The target was a DUF4258 domain-containing protein from Methanobrevibacter, possibly a single domain of it, and the binder was a 119-residue nanobody.

Target sequence: MTYPNNYKKYSCGDVDVILQGLTKNRLIFTRHCFQRETLREINEKYIKDMIFNEDPLDINQDKGNNEFKLFYPSETHSNKELIIVIAIDKDENVIIQSVWEEKR

Starting design: ELQLVESGGGLVQAGGSLTVSCAASGDTSNIYAMGWSRQAPGKERELVAEIILTGSIDYADTVKGRFTISRDNAKNTLYLQMNSLKPEDTAMYYCAAEEVTPGNYEVHWGQGTQVTVSG

Folding the sequences together gives this model.
């Protein structure tokens, strides 16, 4: 694995701009982003709809550089938020690492 | 072309330790994640441990506290240190690399290295 030392570091503000300009071919789902415990209603189509058609309620830095939590209103349960963890790589691909919903 | 070569498998007694290695060669510039999966006879391949480009790590519950994944970025080599081995850990251990480019997501697999835990 190559881990480039000179990756551009993105801020949460940069992420907002990247999401607004995102093309469909730069949104990438990993083989593990939907885990066994993920509700069946939380699927690739739902995540695409939220990312391309909604603005996140909030964007927080996650564990690592260029890893972020995106917060959206849940479309399935009004008392929950949809949480999407992403990574952003050197080409500004948005890579879905994990998704879940939790109570506000 | 990205290639993955595992090594370090073998026979070990229960309670023992073993390290397996995975050397990545070719174009490694688009690797998003590397990890280990294992497959025992008659069972489905299962994820054991994974490390993503930022250093975040995940383990299967069955190996937490016993196995440690690590990488040497200078050598493009992934390691799995396996301690307190049990006969249930017997499996073919496969290295995987997840490659991301615009519009494309691909998983590359090595050929595997056999780990056999006796006793």
């Amino acid at each position: 694995m190559t881990y480039p030392n000179n990756y551009k570091k993105y801020s949460c503000g940069d992420v907002d701009v990247i999401l607004q300009g995102l093309t469909k071919n730069r949104l990438i789902f990993t083989r593990h982003c939907f885990q066994r415990e993920t509700l069946r209603e939380i699927n690739e189509k739902y995540i695409k709809d939220m990312i391309f058609n909604e603005d996140p309620l909030d964007i927080n830095q996650d564990k690592g550089n260029n890893e972020f939590k995106l917060f959206y209103p849940s479309e399935t349960h009004s008392n929950k938020e949809l949480i999407i963890v992403i990574a952003i790589d050197k080409d500004e691909n948005v890579i879905i690492q994990s998704v879940w919903e939790e109570k506000r | 072309e990205l290639q993955l070569v595992e090594s370090g498998g073998g026979l070990v007694q229960a309670g023992g330790s073993l390290t397996v290695s995975c050397a990545a060669s070719g174009d490694t510039s688009n690797i998003y994640a590397m990890g280990w999966s294992r497959q025992a006879p008659g069972k489905e391949r299962e994820l054991v441990a994974e490390i993503i480009l930022t250093g975040s790590i995940d383990y299967a519950d069955t190996v937490k506290g016993r196995f440690t994944i690590s990488r040497d970025n200078a050598k493009n080599t992934l390691y799995l240190q396996m301690n307190s081995l049990k006969p249930e850990d017997t499996a073919m251990y496969y290295c995987a690399a997840e490659e991301v480019t615009p519009g494309n997501y691909e998983v590359h697999w090595g050929q595997g290295t056999q780990v056999t835990v006796s006793g």

All structures and binding effects here were computed rather than measured, and may not hold up. Residues are numbered sequentially along each chain, not by an antibody scheme.

The starting design engaged the target with all three CDR loops. In CDR1, Tyr32 lay against target Thr30 and Ile95 and hydrogen-bonded to target Gln97. In CDR2, Leu53 rested on target Tyr3, while Ile52, Thr54 and Ser56 gathered around target Glu67. In CDR3, Val100 and Tyr105 covered target Ile28, Gly103 bonded to the backbone of target Asn25, and Glu98 formed a salt bridge with target Arg31. Framework residues reached the target's N-terminus and its helical His32. Each trial was made from, and compared with, the best design so far, called the parent sequence.

## Trial 1: CDR1 and CDR2

The Tyr32His/Ile52Asn variant, set against the parent sequence, was predicted to be a far weaker binder. Both mutations reduced nonpolar surface, which may have cost the packing of Tyr32 on target Thr30 and Ile95 and of Ile52 on target Glu67. No reliable pose emerged to check this, and the variant was dropped.

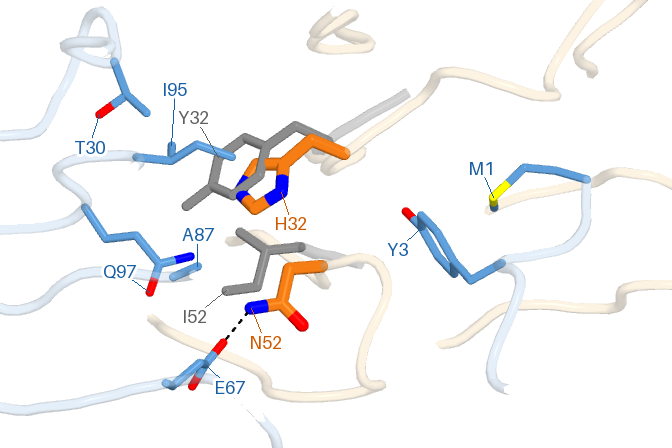
Tyr32His/Ile52Asn near target Thr30, Glu67, Ile95 and Gln97, with old side chains gray, new ones orange and target residues blue. In every panel, a dashed line is a polar contact in that particular model; the text counts only contacts that most of the models share.

## Trial 2: CDR2 and CDR3

What Leu53Ser/Thr101Ser/Tyr105Arg did to predicted binding was weaken it greatly. Leu53 had covered target Tyr3, and Tyr105 had spanned target Ile28, Thr30 and Arg31, whereas Thr101 was peripheral. Losing two packing side chains seemed the likeliest cause, although the variant could not be placed with confidence.

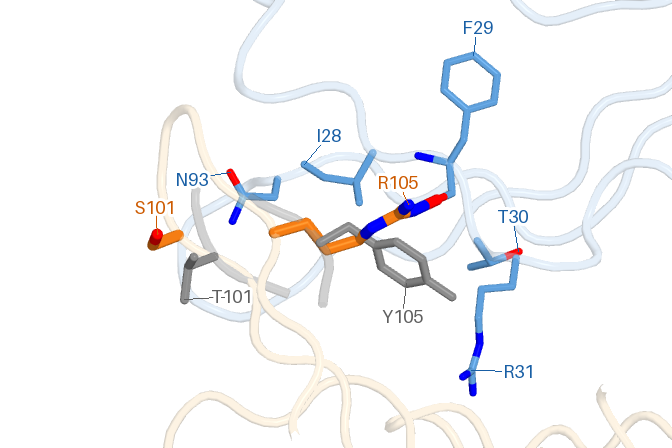
Thr101Ser/Tyr105Arg beside target Ile28, Thr30, Arg31 and Asn93.

## Trial 3: The CDR3 tip

Binding after Pro102Ala/Gly103Leu was, by prediction, sharply reduced. Pro102 had only grazed the target, but Gly103 had made the backbone hydrogen bond with target Asn25. Proline and glycine often shape tight turns, so replacing both may have distorted the loop. The new pose was too uncertain to tell.

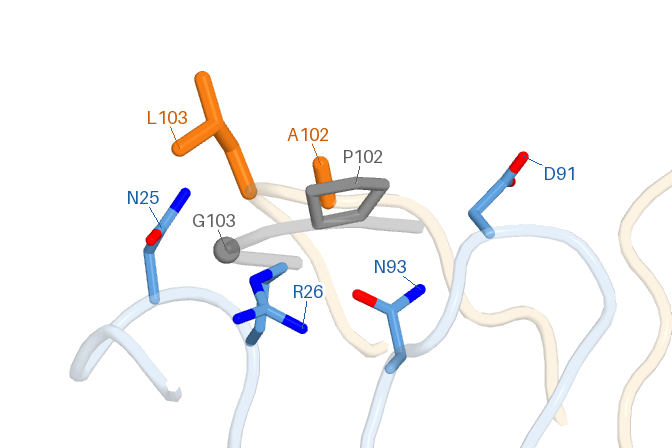
Pro102Ala/Gly103Leu beside target Asn25, Arg26, Asp91 and Asn93.

## Trial 4: Neighbors in CDR2

What Ile52Thr/Leu53Phe did, in essence, was boost predicted binding. Phe53 kept leucine's contact with target Tyr3 and extended to target Asp89, while the smaller Thr52 gave up the packing on target Glu67. The broad aromatic ring plausibly outweighed that loss, though neither mutation was tested alone. This became the parent sequence.

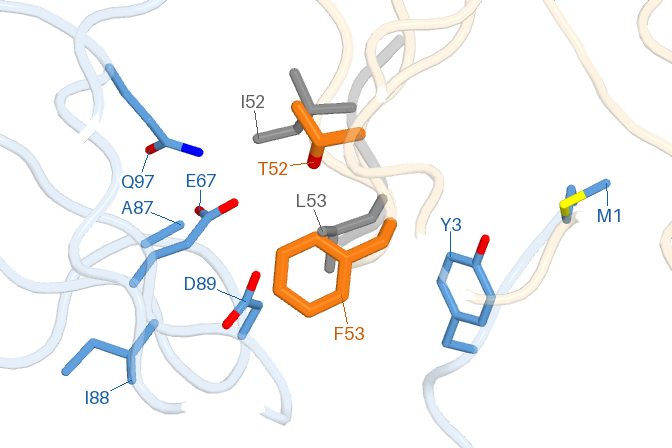
Ile52Thr/Leu53Phe among target Tyr3, Glu67, Asp89 and Gln97.

## Trial 5: Positions 30 and 50

Applied to this binder, Asn30Ser/Glu50Gln was predicted to be detrimental. The shorter Ser30 lost asparagine's hydrogen bond to target Lys90, while position 50 only brushed target His32 in either form. The missing bond was a possible cause, but small packing changes elsewhere blurred the picture. The parent sequence stood.

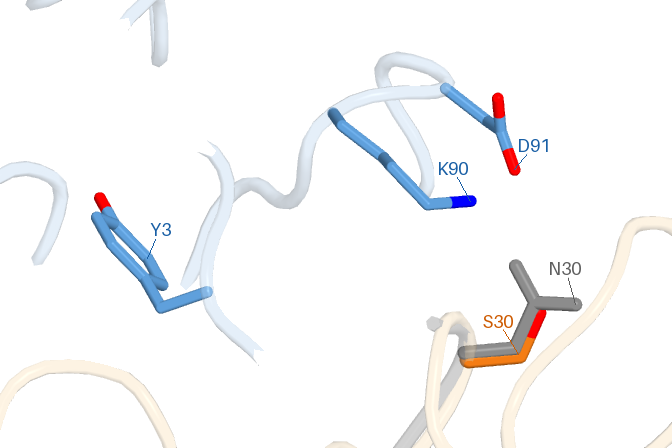
Asn30Ser near target Tyr3, Lys90 and Asp91.

## Trial 6: Positions 50, 53 and 104

The Glu50Asp/Phe53Ile/Asn104Ile variant was modelled as a much weaker binder than the parent sequence. Of the replaced residues, only Phe53 had been firmly engaged, against target Tyr3 and Asp89. Branched isoleucine may have been a poor substitute for a flat ring, but no dependable pose showed this.

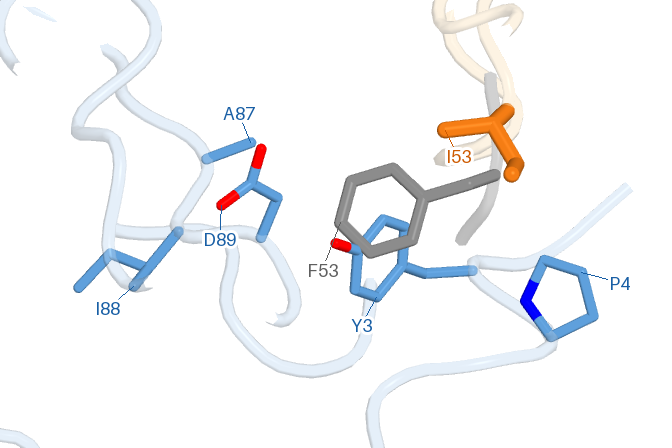
Phe53Ile beside target Tyr3, Ala87 and Asp89.

## Trial 7: Positions 32 and 52

What Tyr32His/Thr52Ile did to computed binding was leave it about the same. Binder His32 preserved tyrosine's packing on target Ile95 and its bond to target Gln97, but lost target Ala87. Ile52 regained target Glu67, and Phe53 spread further. Gains and losses may have cancelled, and the mutations were not adopted.

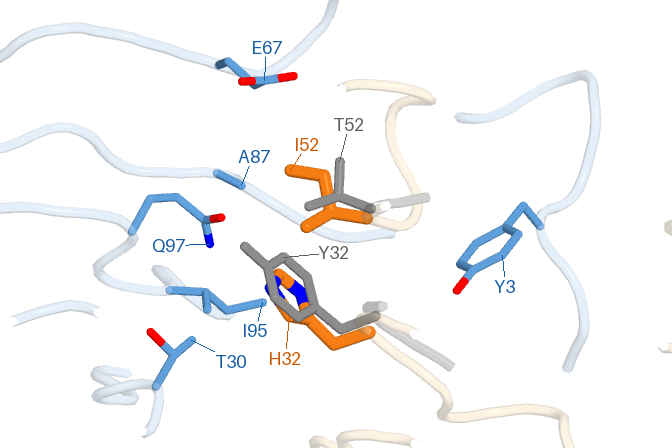
Tyr32His/Thr52Ile near target Glu67, Ala87, Ile95 and Gln97.

## Trial 8: All three loops

After Ile31Tyr/Phe53His/Glu98Gln, binding was expected to be much reduced. Ile31 and Glu98 made only glancing contacts in this parent sequence, so suspicion fell on the smaller, more polar ring at position 53, facing target Tyr3 and Asp89. Crowding by binder Tyr31 was also possible, and the pose remained unresolved.

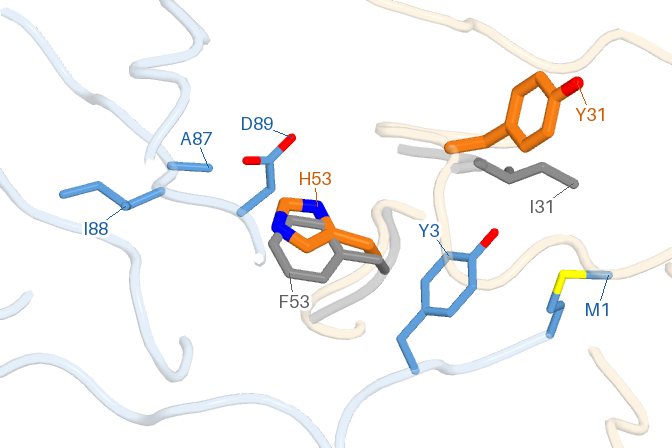
Ile31Tyr/Phe53His laid onto the earlier pose, near target Met1, Tyr3 and Asp89.

## Trial 9: Positions 34, 52 and 58

In short, Met34Ile/Thr52Ile/Asp58Tyr boosted predicted binding. Ile52 restored the packing on target Glu67, probably because it offered more hydrocarbon surface than threonine. Ile34 lay against target Met1 as methionine had, and neither residue at position 58 held a lasting contact, so their shares went unexplained. All three entered the parent sequence.

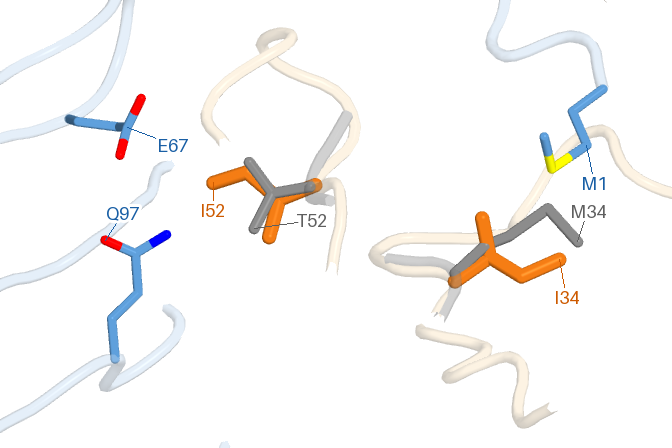
Met34Ile/Thr52Ile with target Met1, Glu67 and Gln97.

## Trial 10: Positions 29, 56 and 100

Ser29Glu/Ser56His/Val100Lys was predicted to be harmful to binding. Val100 had nestled among target Ile28, Asn93 and Ile95; lysine kept only the first and reached the backbone of target Asn25. His56 exchanged serine's bond to target Glu67 for packing on target Gln97, position 29 stayed marginal, and the binder shifted. A charge probably suited the largely nonpolar valine site poorly, though the lost bond could also have mattered.

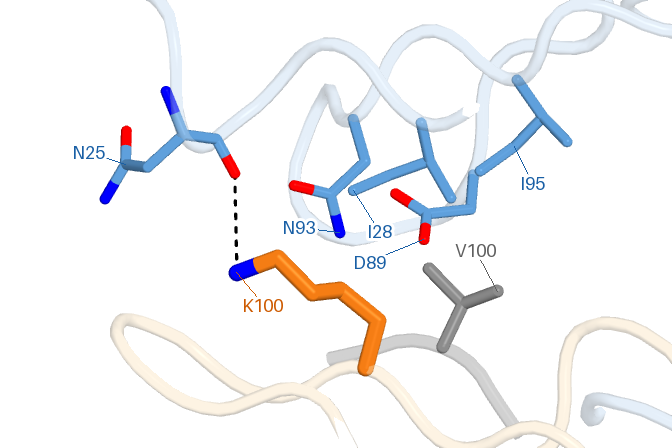
Val100Lys among target Asn25, Ile28, Asn93 and Ile95.

## Trial 11: Positions 53, 101 and 105

Set against the parent sequence, Phe53Ser/Thr101Ser/Tyr105Arg was a far weaker binder in the prediction. Phe53 had contacted target Tyr3, Tyr7, Ala87 and Asp89, of which serine retained only Tyr3. Ser101 made no stable contact. In a shifted pose, Arg105 left target Ile28 and Thr30 for a bond to the backbone of target Phe29 and a salt bridge with target Glu44. These polar links apparently could not replace the aromatic packing.

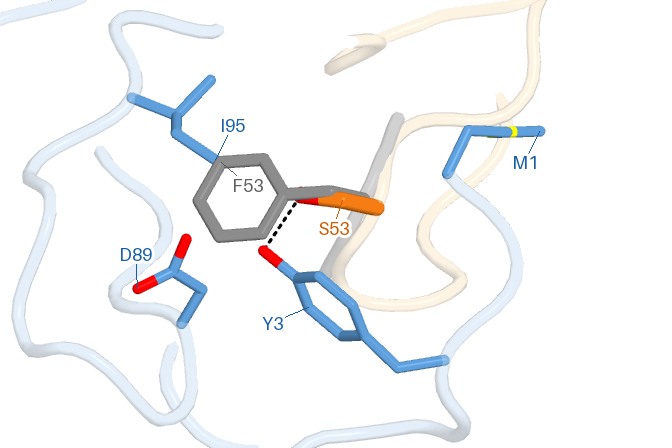
Phe53Ser near target Tyr3 and Asp89, with the old binder laid onto the new pose.

## Trial 12: Positions 29, 54 and 105

The computed effect of Ser29Asn/Thr54Tyr/Tyr105Ala was to weaken binding severely. Tyr54 added contacts with target Tyr7, Asn65, Asn66 and Ile88, and Asn29 stayed at the fringe. Ala105, however, lost the packing on target Ile28 and Thr30 and the bond to the backbone of target Arg31. A methyl group presumably left that patch poorly covered.

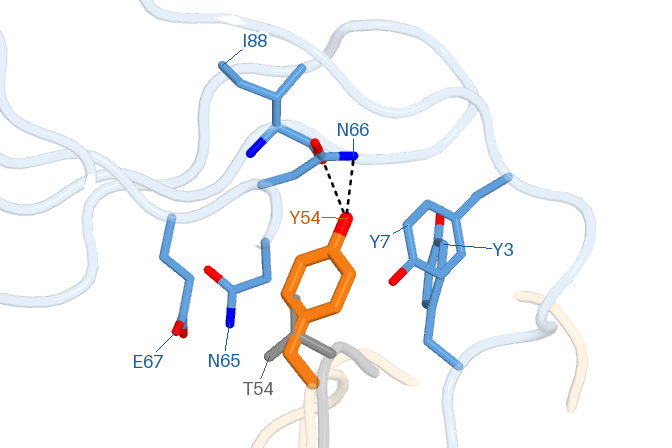
Thr54Tyr among target Tyr7, Asn65, Asn66, Glu67 and Ile88.

## Trial 13: Positions 52, 101 and 107

Binding after Ile52Thr/Thr101Asp/Val107Thr was, as modelled, greatly reduced. Position 52 moved from target Glu67 to target Gln97, Thr107 lost valine's packing on target Arg31, and Asp101 found no partner. Binder Val100 also let go of target Asn93 and Ile95, suggesting that the more polar combination loosened CDR3.

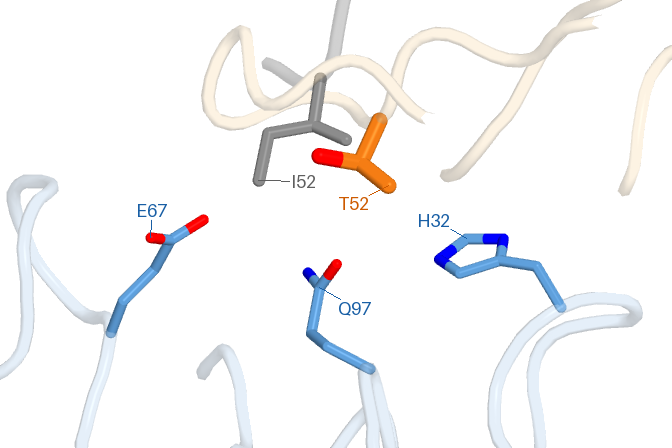
Ile52Thr near target His32, Glu67 and Gln97.

## Trial 14: Positions 29 and 54

What Ser29Val/Thr54Tyr did, overall, was reduce predicted binding. Val29 remained peripheral. Tyr54 kept threonine's bond to target Glu67 and touched more of the target, but Ile52 lost its packing on that glutamate, as in trial 12. The bulky ring may have displaced a useful neighbor. The milder decline here also hinted that Tyr105Ala had contributed to the earlier one.

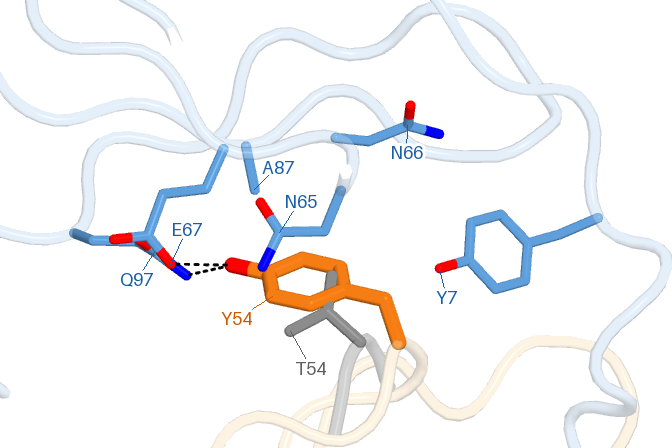
Thr54Tyr among target Tyr7, Asn65, Glu67, Ala87 and Gln97.

## Trial 15: Positions 53, 54 and 98

In this binder, Phe53Pro/Thr54Ala/Glu98Leu was predicted to be highly detrimental. It removed the ring facing target Tyr3 and Tyr7, the hydroxyl by target Glu67 and the negative charge beside target Arg31. Proline may also have bent CDR2. Without a credible pose, the causes could not be separated.

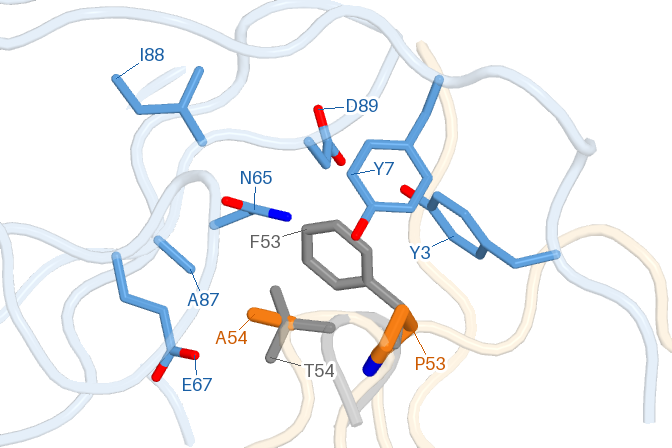
Phe53Pro/Thr54Ala laid onto the earlier pose, near target Tyr3, Tyr7, Glu67 and Asp89.

## Trial 16: Positions 53 and 58

The Phe53Trp/Tyr58Asp variant was computed to be a weaker binder than the parent sequence. Trp53 traded target Tyr3 and Ala87 for target Pro4 and Lys90, and neighboring Thr54 lost its hold on target Glu67. The indole may have been too large to sit as phenylalanine had. Position 58 stayed unengaged, though its reversion could have contributed.

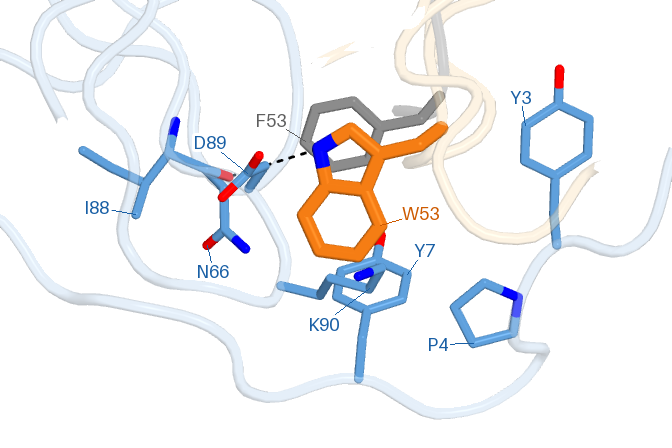
Phe53Trp among target Tyr3, Pro4, Tyr7, Asp89 and Lys90.

## Trial 17: Positions 29 and 53

What Ser29Asn/Phe53His did to modelled binding was weaken it drastically. His53 kept target Tyr7 but lost target Tyr3, Ala87 and Asp89, while position 29 gave up only faint contacts. As in trial 8, the likely reading was that histidine was too small or polar for this site.

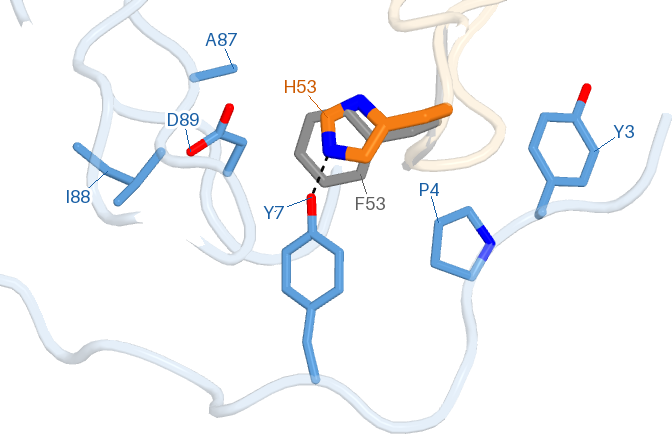
Phe53His among target Tyr3, Tyr7, Ala87 and Asp89.

## Trial 18: Positions 31, 32 and 50

Put simply, Ile31Met/Tyr32His/Glu50Gln boosted predicted binding. Flexible Met31 settled against target Met1, where isoleucine had merely skimmed target Tyr3. Binder His32 kept target Ile95 but exchanged target Thr30 and Gln97 for packing and a hydrogen bond with target Asp89. Gln50, whose amide can donate or accept hydrogen bonds, now bonded to and rested on target His32.

Tyr32His and Glu50Gln had each appeared earlier in variants that brought no gain, so the benefit may have depended on context or on Met31. All three were carried forward.

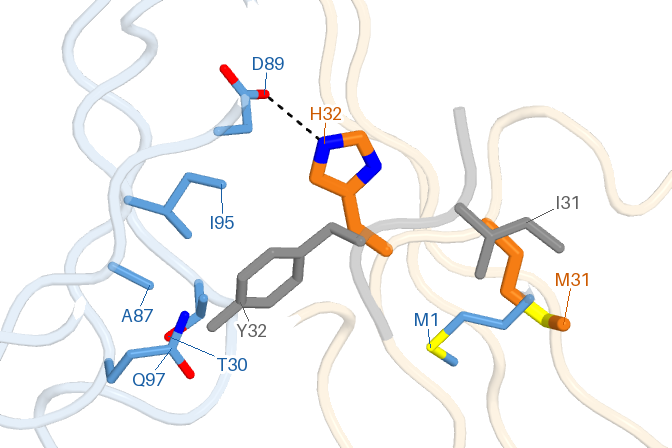
Ile31Met/Tyr32His near target Met1, Thr30, Asp89, Ile95 and Gln97.

## Trial 19: Positions 32, 54 and 105

His32Gln/Thr54Arg/Tyr105Asn essentially caused a steep fall in predicted binding. It replaced the binder's ring against target Asp89 and Ile95, its compact partner for target Glu67, and its ring over target Ile28 and Thr30. No trustworthy pose remained. Any attraction between Arg54 and target Glu67 was presumably too little to compensate, and the parent sequence was retained.

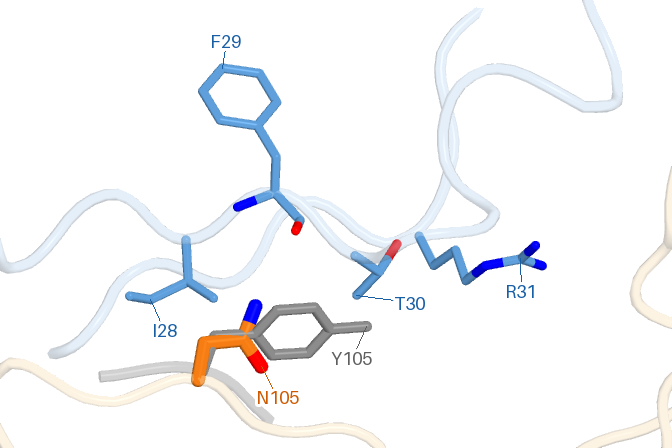
Tyr105Asn laid onto the earlier pose, beside target Ile28, Phe29, Thr30 and Arg31.

## The final design

The best design came from trial 18 and differed from the start by Ile31Met/Tyr32His/Met34Ile/Glu50Gln/Leu53Phe/Asp58Tyr. It was predicted to bind far better than the starting design, with moderate confidence in the interface. In this model, binder Tyr58 had found partners, lying against target Lys63 and bonding to target Glu67.

Final sequence: ELQLVESGGGLVQAGGSLTVSCAASGDTSNMHAIGWSRQAPGKERELVAQIIFTGSIYYADTVKGRFTISRDNAKNTLYLQMNSLKPEDTAMYYCAAEEVTPGNYEVHWGQGTQVTVSG

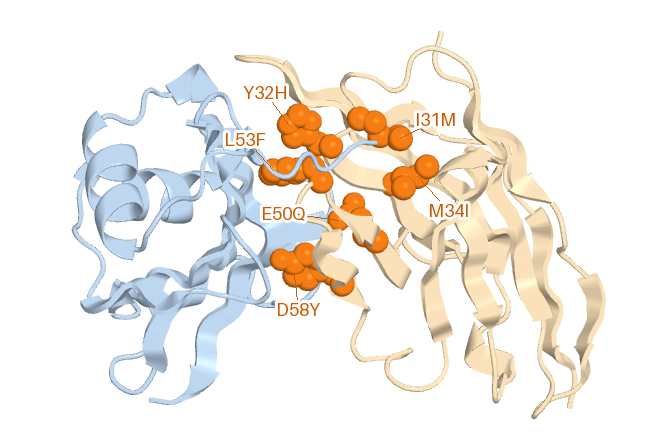
The final complex, with the target pale blue, the binder pale orange and side chains that differ from the start as orange spheres.

## What this target wants from a binder

The predictions favored two aromatic anchors on the binder: Phe53, against target Tyr3, Tyr7 and the Ala87 to Asp89 strand, and Tyr105, over target Ile28 and Thr30. Every variant that replaced either fared worse, though always alongside other mutations. Around target Glu67, they favored nonpolar Ile52 and the small hydroxyl side chains of Thr54 and Ser56. In CDR3, they favored compact, nonpolar Val100 and an intact Pro102 and Gly103. Binder Met31, His32 and Gln50 were favored as a set, offering nonpolar contact to target Met1 and hydrogen bonds to target Asp89 and His32.

The predictions disfavored variants with smaller, polar or oversized replacements for Phe53, bulk at position 54, or positive charge at positions 100 and 105. New hydrogen bonds, and even a salt bridge, did not rescue variants that had lost an aromatic anchor.